User: The target is the BRCT domain of DNA ligase from Nitrosomonas europaea: RTNLAVPGKTFVLTGTLPTMTRDQAKNRIEQQGGKVTGSVSSATSYVVAGSDPGSKYARAIELGIPVLDEDQLLSLLRDTSSSE

The starting binder is a nanobody, numbered sequentially along its chain: EVQLVESGGGLVQPGGSLRLSCAASGRISSGNSMAWYRQAPGKGRELVAGIDGYGRTTYADSVKGRFTISRDNAKNTLYLQMNSLRPEDTAVYYCAASRGLIGLTYLRDEKVFAYWGQGTLVTVSS

Co-folded model of the target and the binder:
Amino acid sequence: RTNLAVPGKTFVLTGTLPTMTRDQAKNRIEQQGGKVTGSVSSATSYVVAGSDPGSKYARAIELGIPVLDEDQLLSLLRDTSSSE
Amino acid sequence: EVQLVESGGGLVQPGGSLRLSCAASGRISSGNSMAWYRQAPGKGRELVAGIDGYGRTTYADSVKGRFTISRDNAKNTLYLQMNSLRPEDTAVYYCAASRGLIGLTYLRDEKVFAYWGQGTLVTVSS
Repeated sequence: RTNLAVPGKTFVLTGTLPTMTRDQAKNRIEQQGGKVTGSVSSATSYVVAGSDPGSKYARAIELGIPVLDEDQLLSLLRDTSSSE
Repeated sequence: EVQLVESGGGLVQPGGSLRLSCAASGRISSGNSMAWYRQAPGKGRELVAGIDGYGRTTYADSVKGRFTISRDNAKNTLYLQMNSLRPEDTAVYYCAASRGLIGLTYLRDEKVFAYWGQGTLVTVSS
């Protein structure tokens, strides 16, 4: 019943984000109901890639997993419906 | 099987306009990111404009304010409206699509696009 932005969604973080650490991104994702895992699979909902992304980025492209940059992640996390 | 077919290219005078179309078939949907690339003679291919699965757009600095990317999901078609054309816009224009959603930042990396059209030539010359 909570108004979470990404309930049940699984994320993988890779590369260096422009304005936050991976731990900070993980915390924001978890606050919105998401889960951060260490490897990309067909069950992965999103890969969040920063600069110098490695094999996880390539794996996401191979599997067709959505690849977000930091701005898209932040939009996703704050894009909760709010009538107020 | 996915096919992308570009159309709308041609010869136009400086200051003129053209509208490019890219008809997509197969499993291309609104969730795929799509882009227009161009390649001038003797140059590498470069991003012109991209649109992600959320409808967000990005443009090369050289075309901002003159070109507009859009898509019509009902027709499964990507468009590029090109206004105020300049001789430097002369190139073969390619339509490209990813397998899944790819963030706007990564649309400059050609490797994210699994599908490419054959290209349509745009010549801007007096």

Model: All structures and binding effects described here are computational predictions, not laboratory measurements.

User: Is the interaction with the target likely to be reinforced by Gly103Ala/Val112Ala in the binder's CDR3?

Model: Yes, it is predicted to be reinforced. Ala103 keeps the backbone hydrogen bond with target Val67 and adds packing against target Leu68 and Asp69. Ala112 only grazes target Ile61, where valine packed, but binder Ile102 now rests against that residue. Neither replacement can be credited alone. Both carry forward into the reference, the best design so far.

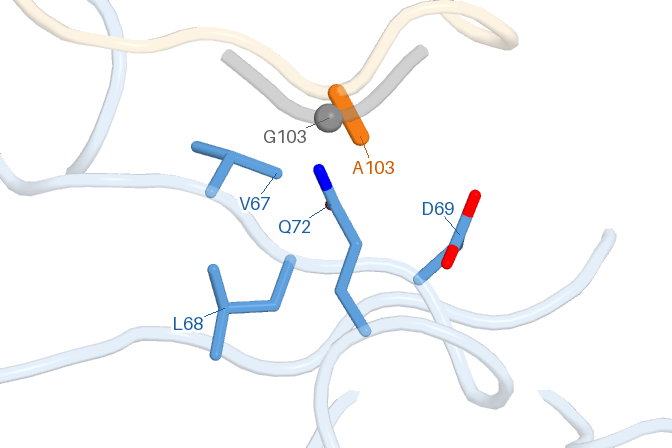
Gly103Ala, with the old residue in gray, the new in orange, and target Val67, Leu68 and Asp69 in blue. Only one of the repeated predictions is pictured each time, with dashes for its possible hydrogen bonds; only those that persist from model to model count as bonds in the text.

User: How would binding shift if the binder took on Ala112Leu?

Model: It is expected to weaken sharply. Alanine lightly touches target Tyr57 and Ile61, whereas the leucine candidate has no reliable bound structure. Space here may be limited.

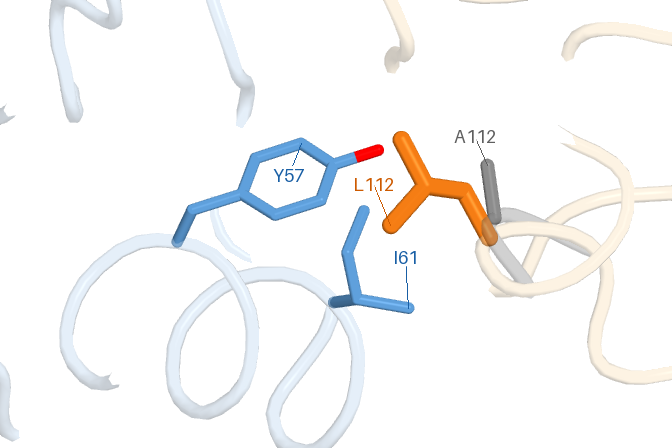
Ala112Leu laid onto the earlier pose, beside target Tyr57 and Ile61.

User: Is Tyr106Lys something I'd regret ordering, binding-wise?

Model: Probably; predicted binding gets much worse. This CDR3 tyrosine packs against target Ala49, Tyr57, Val67 and Asp69 and hydrogen-bonds to the Ala49 backbone. With lysine, the binder cannot be placed confidently. A flexible, charged side chain presumably suits this largely nonpolar patch poorly.

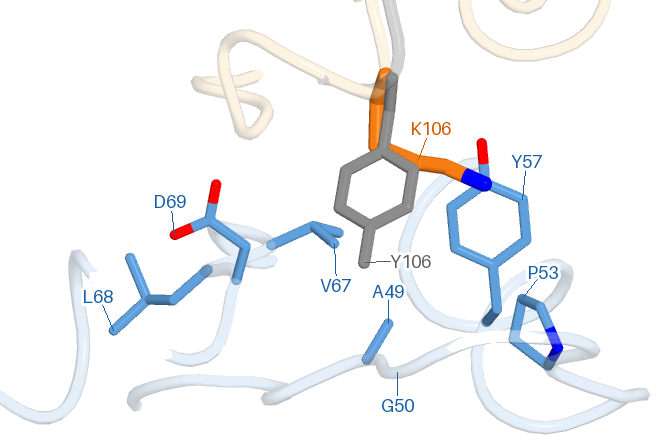
Tyr106Lys laid onto the earlier pose, among target Ala49, Tyr57, Val67 and Asp69.

User: Tell me whether Tyr106Phe leaves binding better or worse than the reference.

Model: Better, by prediction, and Phe106 joins the reference. The ring still lies against target Ala49, Tyr57 and Val67, although the hydrogen bond and the Asp69 contact go. Perhaps that bond does not repay the cost of stripping water from the hydroxyl.

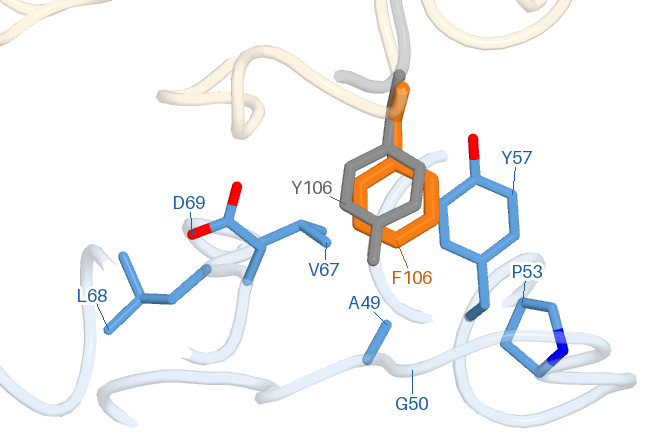
Tyr106Phe among target Ala49, Tyr57, Val67 and Asp69.

User: Can you tell me whether Ile102Trp improves or worsens binding?

Model: It greatly worsens modelled binding. Ile102, in CDR3, makes hydrophobic contact with target Ile61 and Val67. Tryptophan yields no trustworthy complex, possibly because its double ring is too bulky.

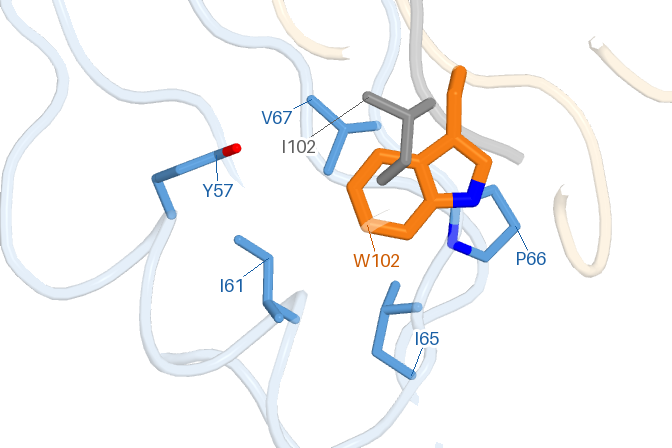
Ile102Trp near target Tyr57, Ile61 and Val67.

User: Does Leu101Ile/Phe106Tyr favour binding or disfavour it?

Model: It strongly disfavours it in the prediction. Leu101, also in CDR3, rests on target Pro66 and pairs its backbone with that of target Val67. This candidate moves the side chain's branch closer to the backbone and restores the hydroxyl at 106. Its placement is uncertain, and the blame cannot be divided.

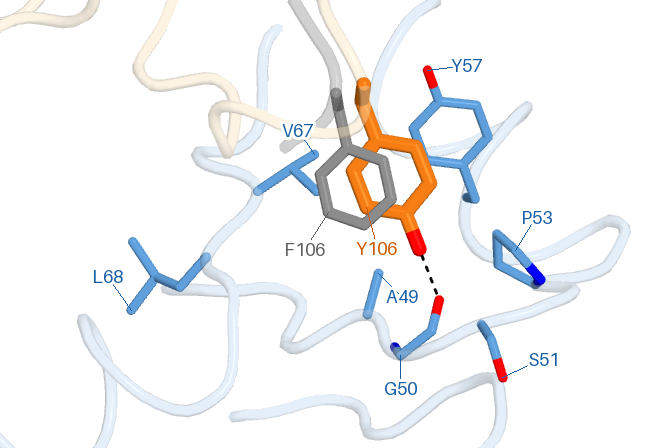
Phe106Tyr among target Ala49, Tyr57 and Val67.

User: Is Ile102Tyr likely to reinforce the interaction?

Model: No, it is predicted to undermine it severely. Isoleucine's fit against target Ile61 and Val67 gives way to an unresolved binding mode. Taken with tryptophan, this suggests that large aromatics do not fit here.

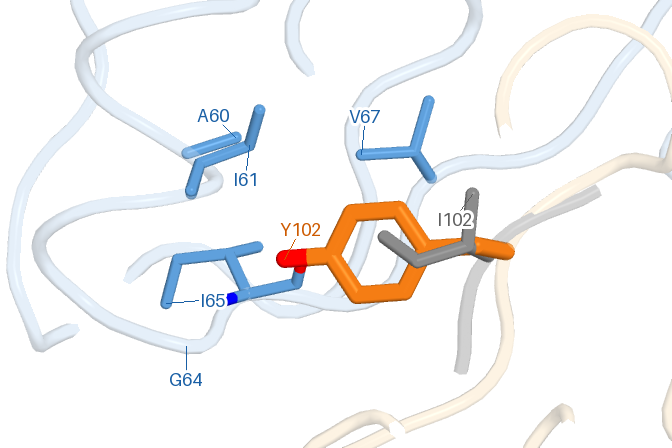
Ile102Tyr near target Ile61, Ile65 and Val67.

User: How would binding shift with Leu104Thr/Ala112Trp?

Model: It is expected to weaken greatly, and no dependable complex emerges. Both original residues make only glancing contact, Leu104 with target Asp69 and Ala112 with target Tyr57 and Ile61. Crowding at 112 would agree with Ala112Leu, but threonine may also contribute.

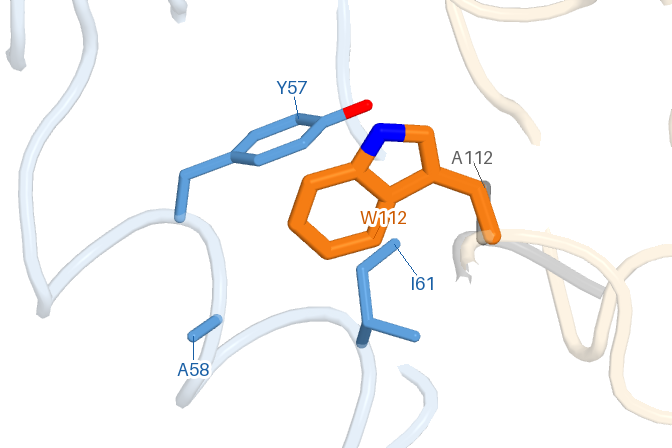
Ala112Trp beside target Tyr57, Ala58 and Ile61.

User: Would I regret ordering Gly100Glu?

Model: Not really; predicted binding is about unchanged. This CDR3 glycine just brushes target Gly64. Glutamate packs against target Gly64 and Pro66, and binder Arg56 in CDR2 gains a salt bridge with target Asp69. The extra contacts bring no evident benefit, so the reference keeps glycine.

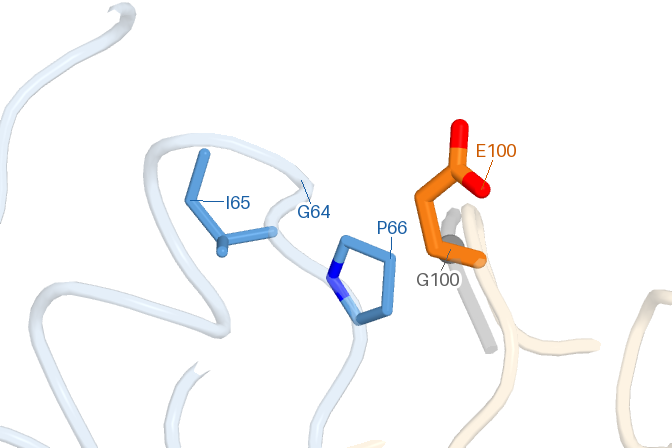
Gly100Glu beside target Gly64, Ile65 and Pro66.

User: Tell me whether Asp109Ile binds better or worse than the reference.

Model: Far worse, as modelled, with no convincing bound arrangement. Asp109 in CDR3 hydrogen-bonds to target Tyr57. Isoleucine's side chain cannot do so, which plausibly explains the loss.

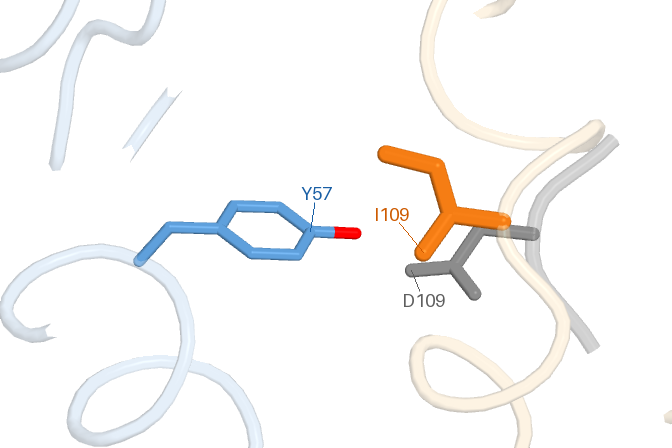
Asp109Ile beside target Tyr57.

User: Does Leu101Tyr improve or worsen binding?

Model: It improves predicted binding greatly, and Tyr101 enters the reference. Tyrosine keeps the packing on target Pro66 and the backbone bond with Val67, while reaching target Leu68 and Gln72 and hydrogen-bonding to the latter. Elsewhere, binder Thr105 gains a hydrogen bond to target Asp69, and binder Tyr54 loses its contact with Gln72. The longer, polar-tipped side chain seems suited to spanning the target's hydrophobic loop residues and the nearby helix.

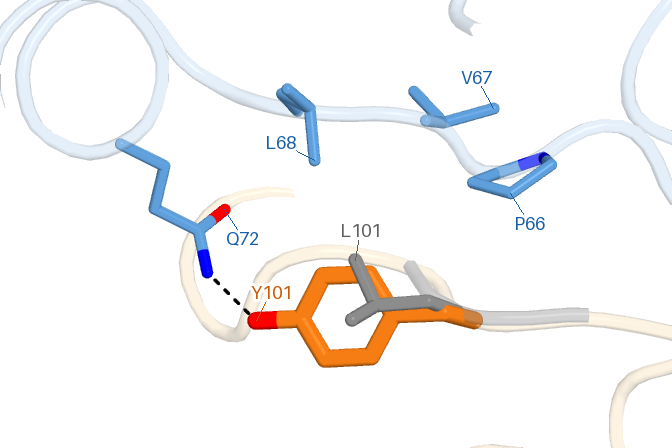
Leu101Tyr with target Pro66, Val67, Leu68 and Gln72.

User: Does Phe106Tyr on its own favour binding or disfavour it?

Model: It is computed to disfavour it heavily. Both rings contact target Ala49, Tyr57 and Val67. Tyrosine regains the bond to the Ala49 backbone but lacks the packing on target Asp69 that phenylalanine has in the current reference. Binder Arg56 and Tyr101 add contacts with target Gln72 and Val67, respectively. Again, burying the hydroxyl may cost more than it returns.

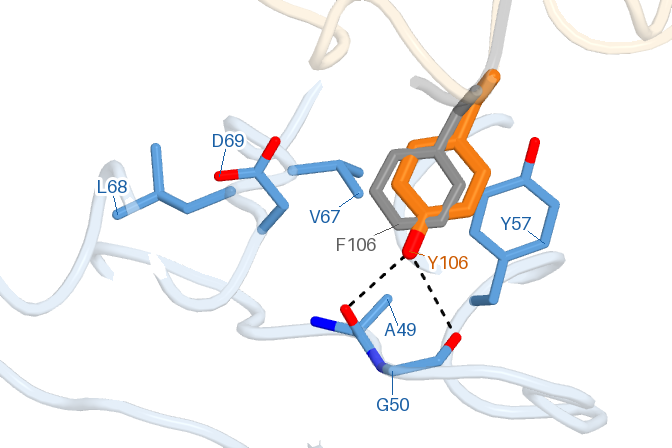
Phe106Tyr with target Ala49, Tyr57, Val67 and Asp69.

User: Is the interaction likely to be reinforced by Tyr101Leu/Ala112Ile?

Model: No, the prediction has it badly undermined. Leucine gives up the contacts with target Leu68 and Gln72, although binder Asp52 and Tyr54 now engage Gln72. Ile112 packs against target Ile61, while binder Ile102 loses that contact and binder Arg99 loses its bond to target Glu62. Given the earlier comparison at 101, losing tyrosine could be enough, leaving the effect of Ile112 unclear.

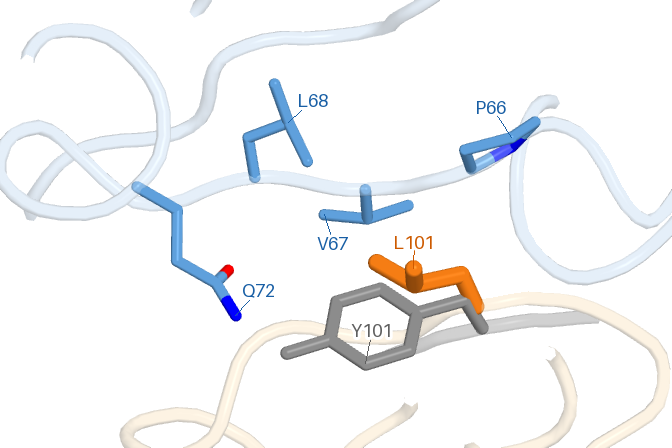
Tyr101Leu with target Pro66, Val67, Leu68 and Gln72.

User: How would binding shift if the binder took on Tyr101Leu/Lys111Ser?

Model: It is expected to weaken substantially. Leucine holds on to target Pro66 and Val67 but loses Leu68 and Gln72, with binder Tyr54 again meeting the latter. At CDR3 position 111, lysine and serine both merely skim target Ile61, so the missing tyrosine is the likelier cause.

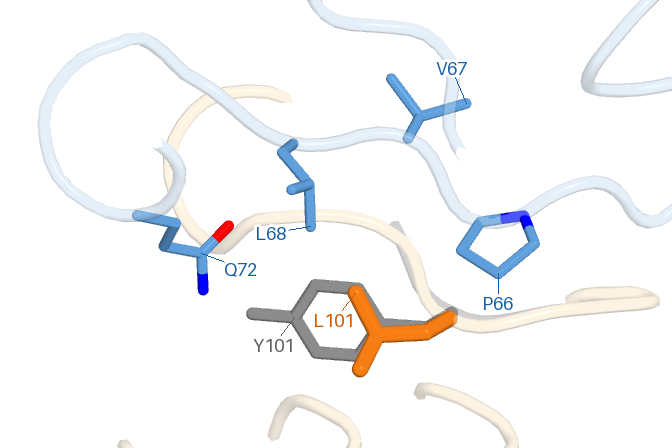
Tyr101Leu beside target Pro66, Leu68 and Gln72.

User: Is Phe106Leu a replacement I'd regret ordering?

Model: Probably; computed binding falls steeply. Phenylalanine packs against target Ala49, Tyr57, Val67 and Asp69, whereas leucine hardly reaches the first three and Leu68. Hydrophobicity alone seems insufficient without the ring's size and flat shape.

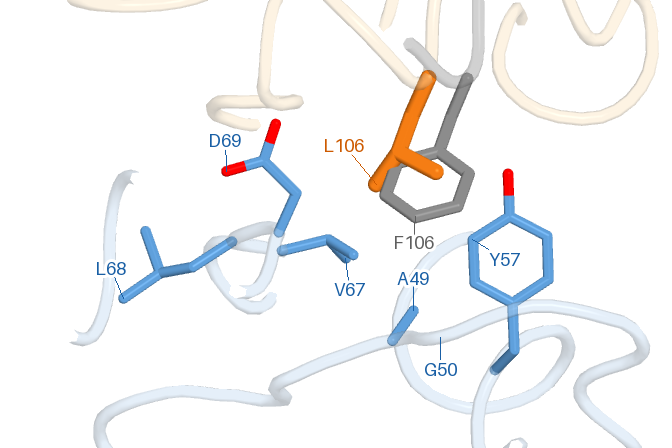
Phe106Leu among target Ala49, Tyr57, Val67 and Leu68.

User: Tell me whether Arg99Lys leaves binding better or worse.

Model: Neither; predicted binding looks about equal. At this CDR3 position, both long, positive residues hydrogen-bond to the backbone of target Glu62 and lie against Gly64. Binder Ile102 loses its packing on target Ile61 at no apparent cost. The reference retains arginine.

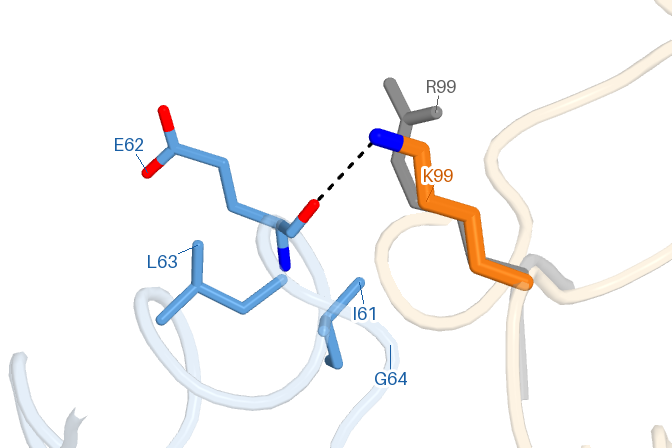
Arg99Lys near target Ile61, Glu62 and Gly64.

User: Can you tell me whether Phe106His improves or worsens binding?

Model: It worsens modelled binding a great deal. Histidine keeps contact with target Ala49 and Tyr57 and bonds to the Ala49 backbone, but no longer packs against Val67 or Asp69. Binder Ile102 also loses its packing on target Ile61. This ring is probably too small and polar for the patch.

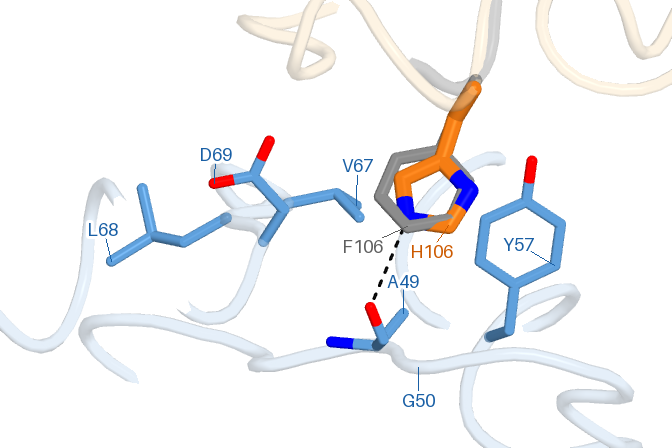
Phe106His among target Ala49, Tyr57, Val67 and Asp69.

User: Does Gly100Asp/Phe106Met favour binding or disfavour it?

Model: It is predicted to disfavour it strongly, leaving no credible complex to inspect. Losing the ring that meets target Ala49, Tyr57 and Val67 would fit the other results at 106, but an aspartate near target Gly64 could matter too.

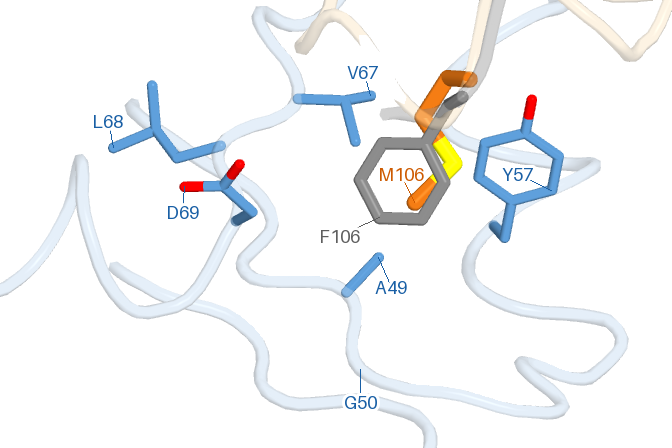
Phe106Met among target Ala49, Tyr57 and Val67.

User: Is Arg99Asn likely to reinforce the interaction?

Model: No, it is expected to undermine it. Asparagine preserves the contacts with target Glu62 and Gly64 and adds a bond to the target's Ile61 backbone. Binder Ile102 loses its packing on Ile61, but that also happens with lysine, so the contacts do not explain the decline. Length or positive charge may help here.

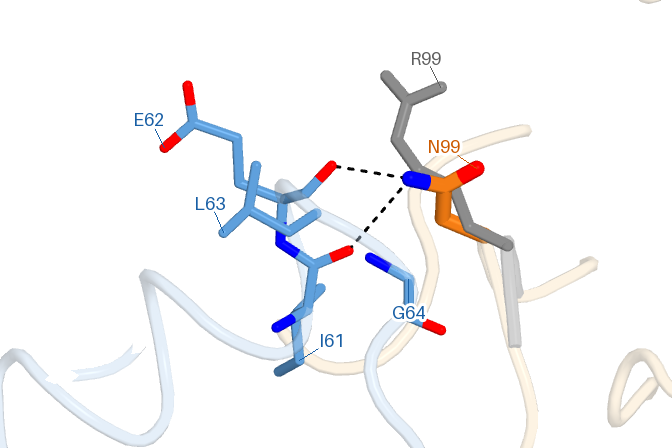
Arg99Asn near target Ile61, Glu62 and Gly64.

User: Which candidate ranks highest overall?

Model: The one carrying Leu101Tyr/Gly103Ala/Tyr106Phe/Val112Ala. It has a confidently modelled interface and is predicted to bind far better than the starting binder.

Its sequence is: EVQLVESGGGLVQPGGSLRLSCAASGRISSGNSMAWYRQAPGKGRELVAGIDGYGRTTYADSVKGRFTISRDNAKNTLYLQMNSLRPEDTAVYYCAASRGYIALTFLRDEKAFAYWGQGTLVTVSS

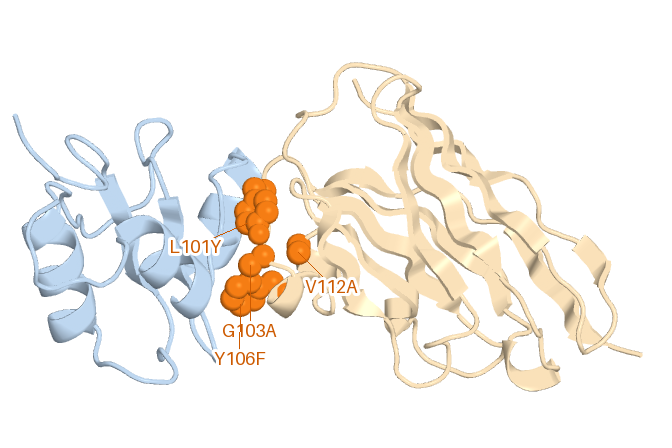
The whole final complex, with the target in pale blue, the binder in pale orange and the side chains that differ from the start as orange spheres.

User: What does this target want from a binder?

Model: The predictions favour a CDR3 that lies along the target loop from Pro66 to Asp69, with binder positions 101 and 103 making backbone hydrogen bonds to target Val67. They prefer tyrosine at 101, reaching target Leu68 and Gln72, and phenylalanine at 106, covering target Ala49, Tyr57 and Val67. Isoleucine suits 102, against target Ile61 and Val67, and the alanines at 103 and 112 are favoured as a pair.

Around this core, binder Asp109 bonds to target Tyr57, binder Thr105 to target Asp69, and arginine or lysine at 99 to the backbone of target Glu62.

The predictions argue against large aromatics at 102, bulk at 112, isoleucine at 109, asparagine at 99, and polar or non-aromatic side chains at 106, even where the replacement adds a hydrogen bond.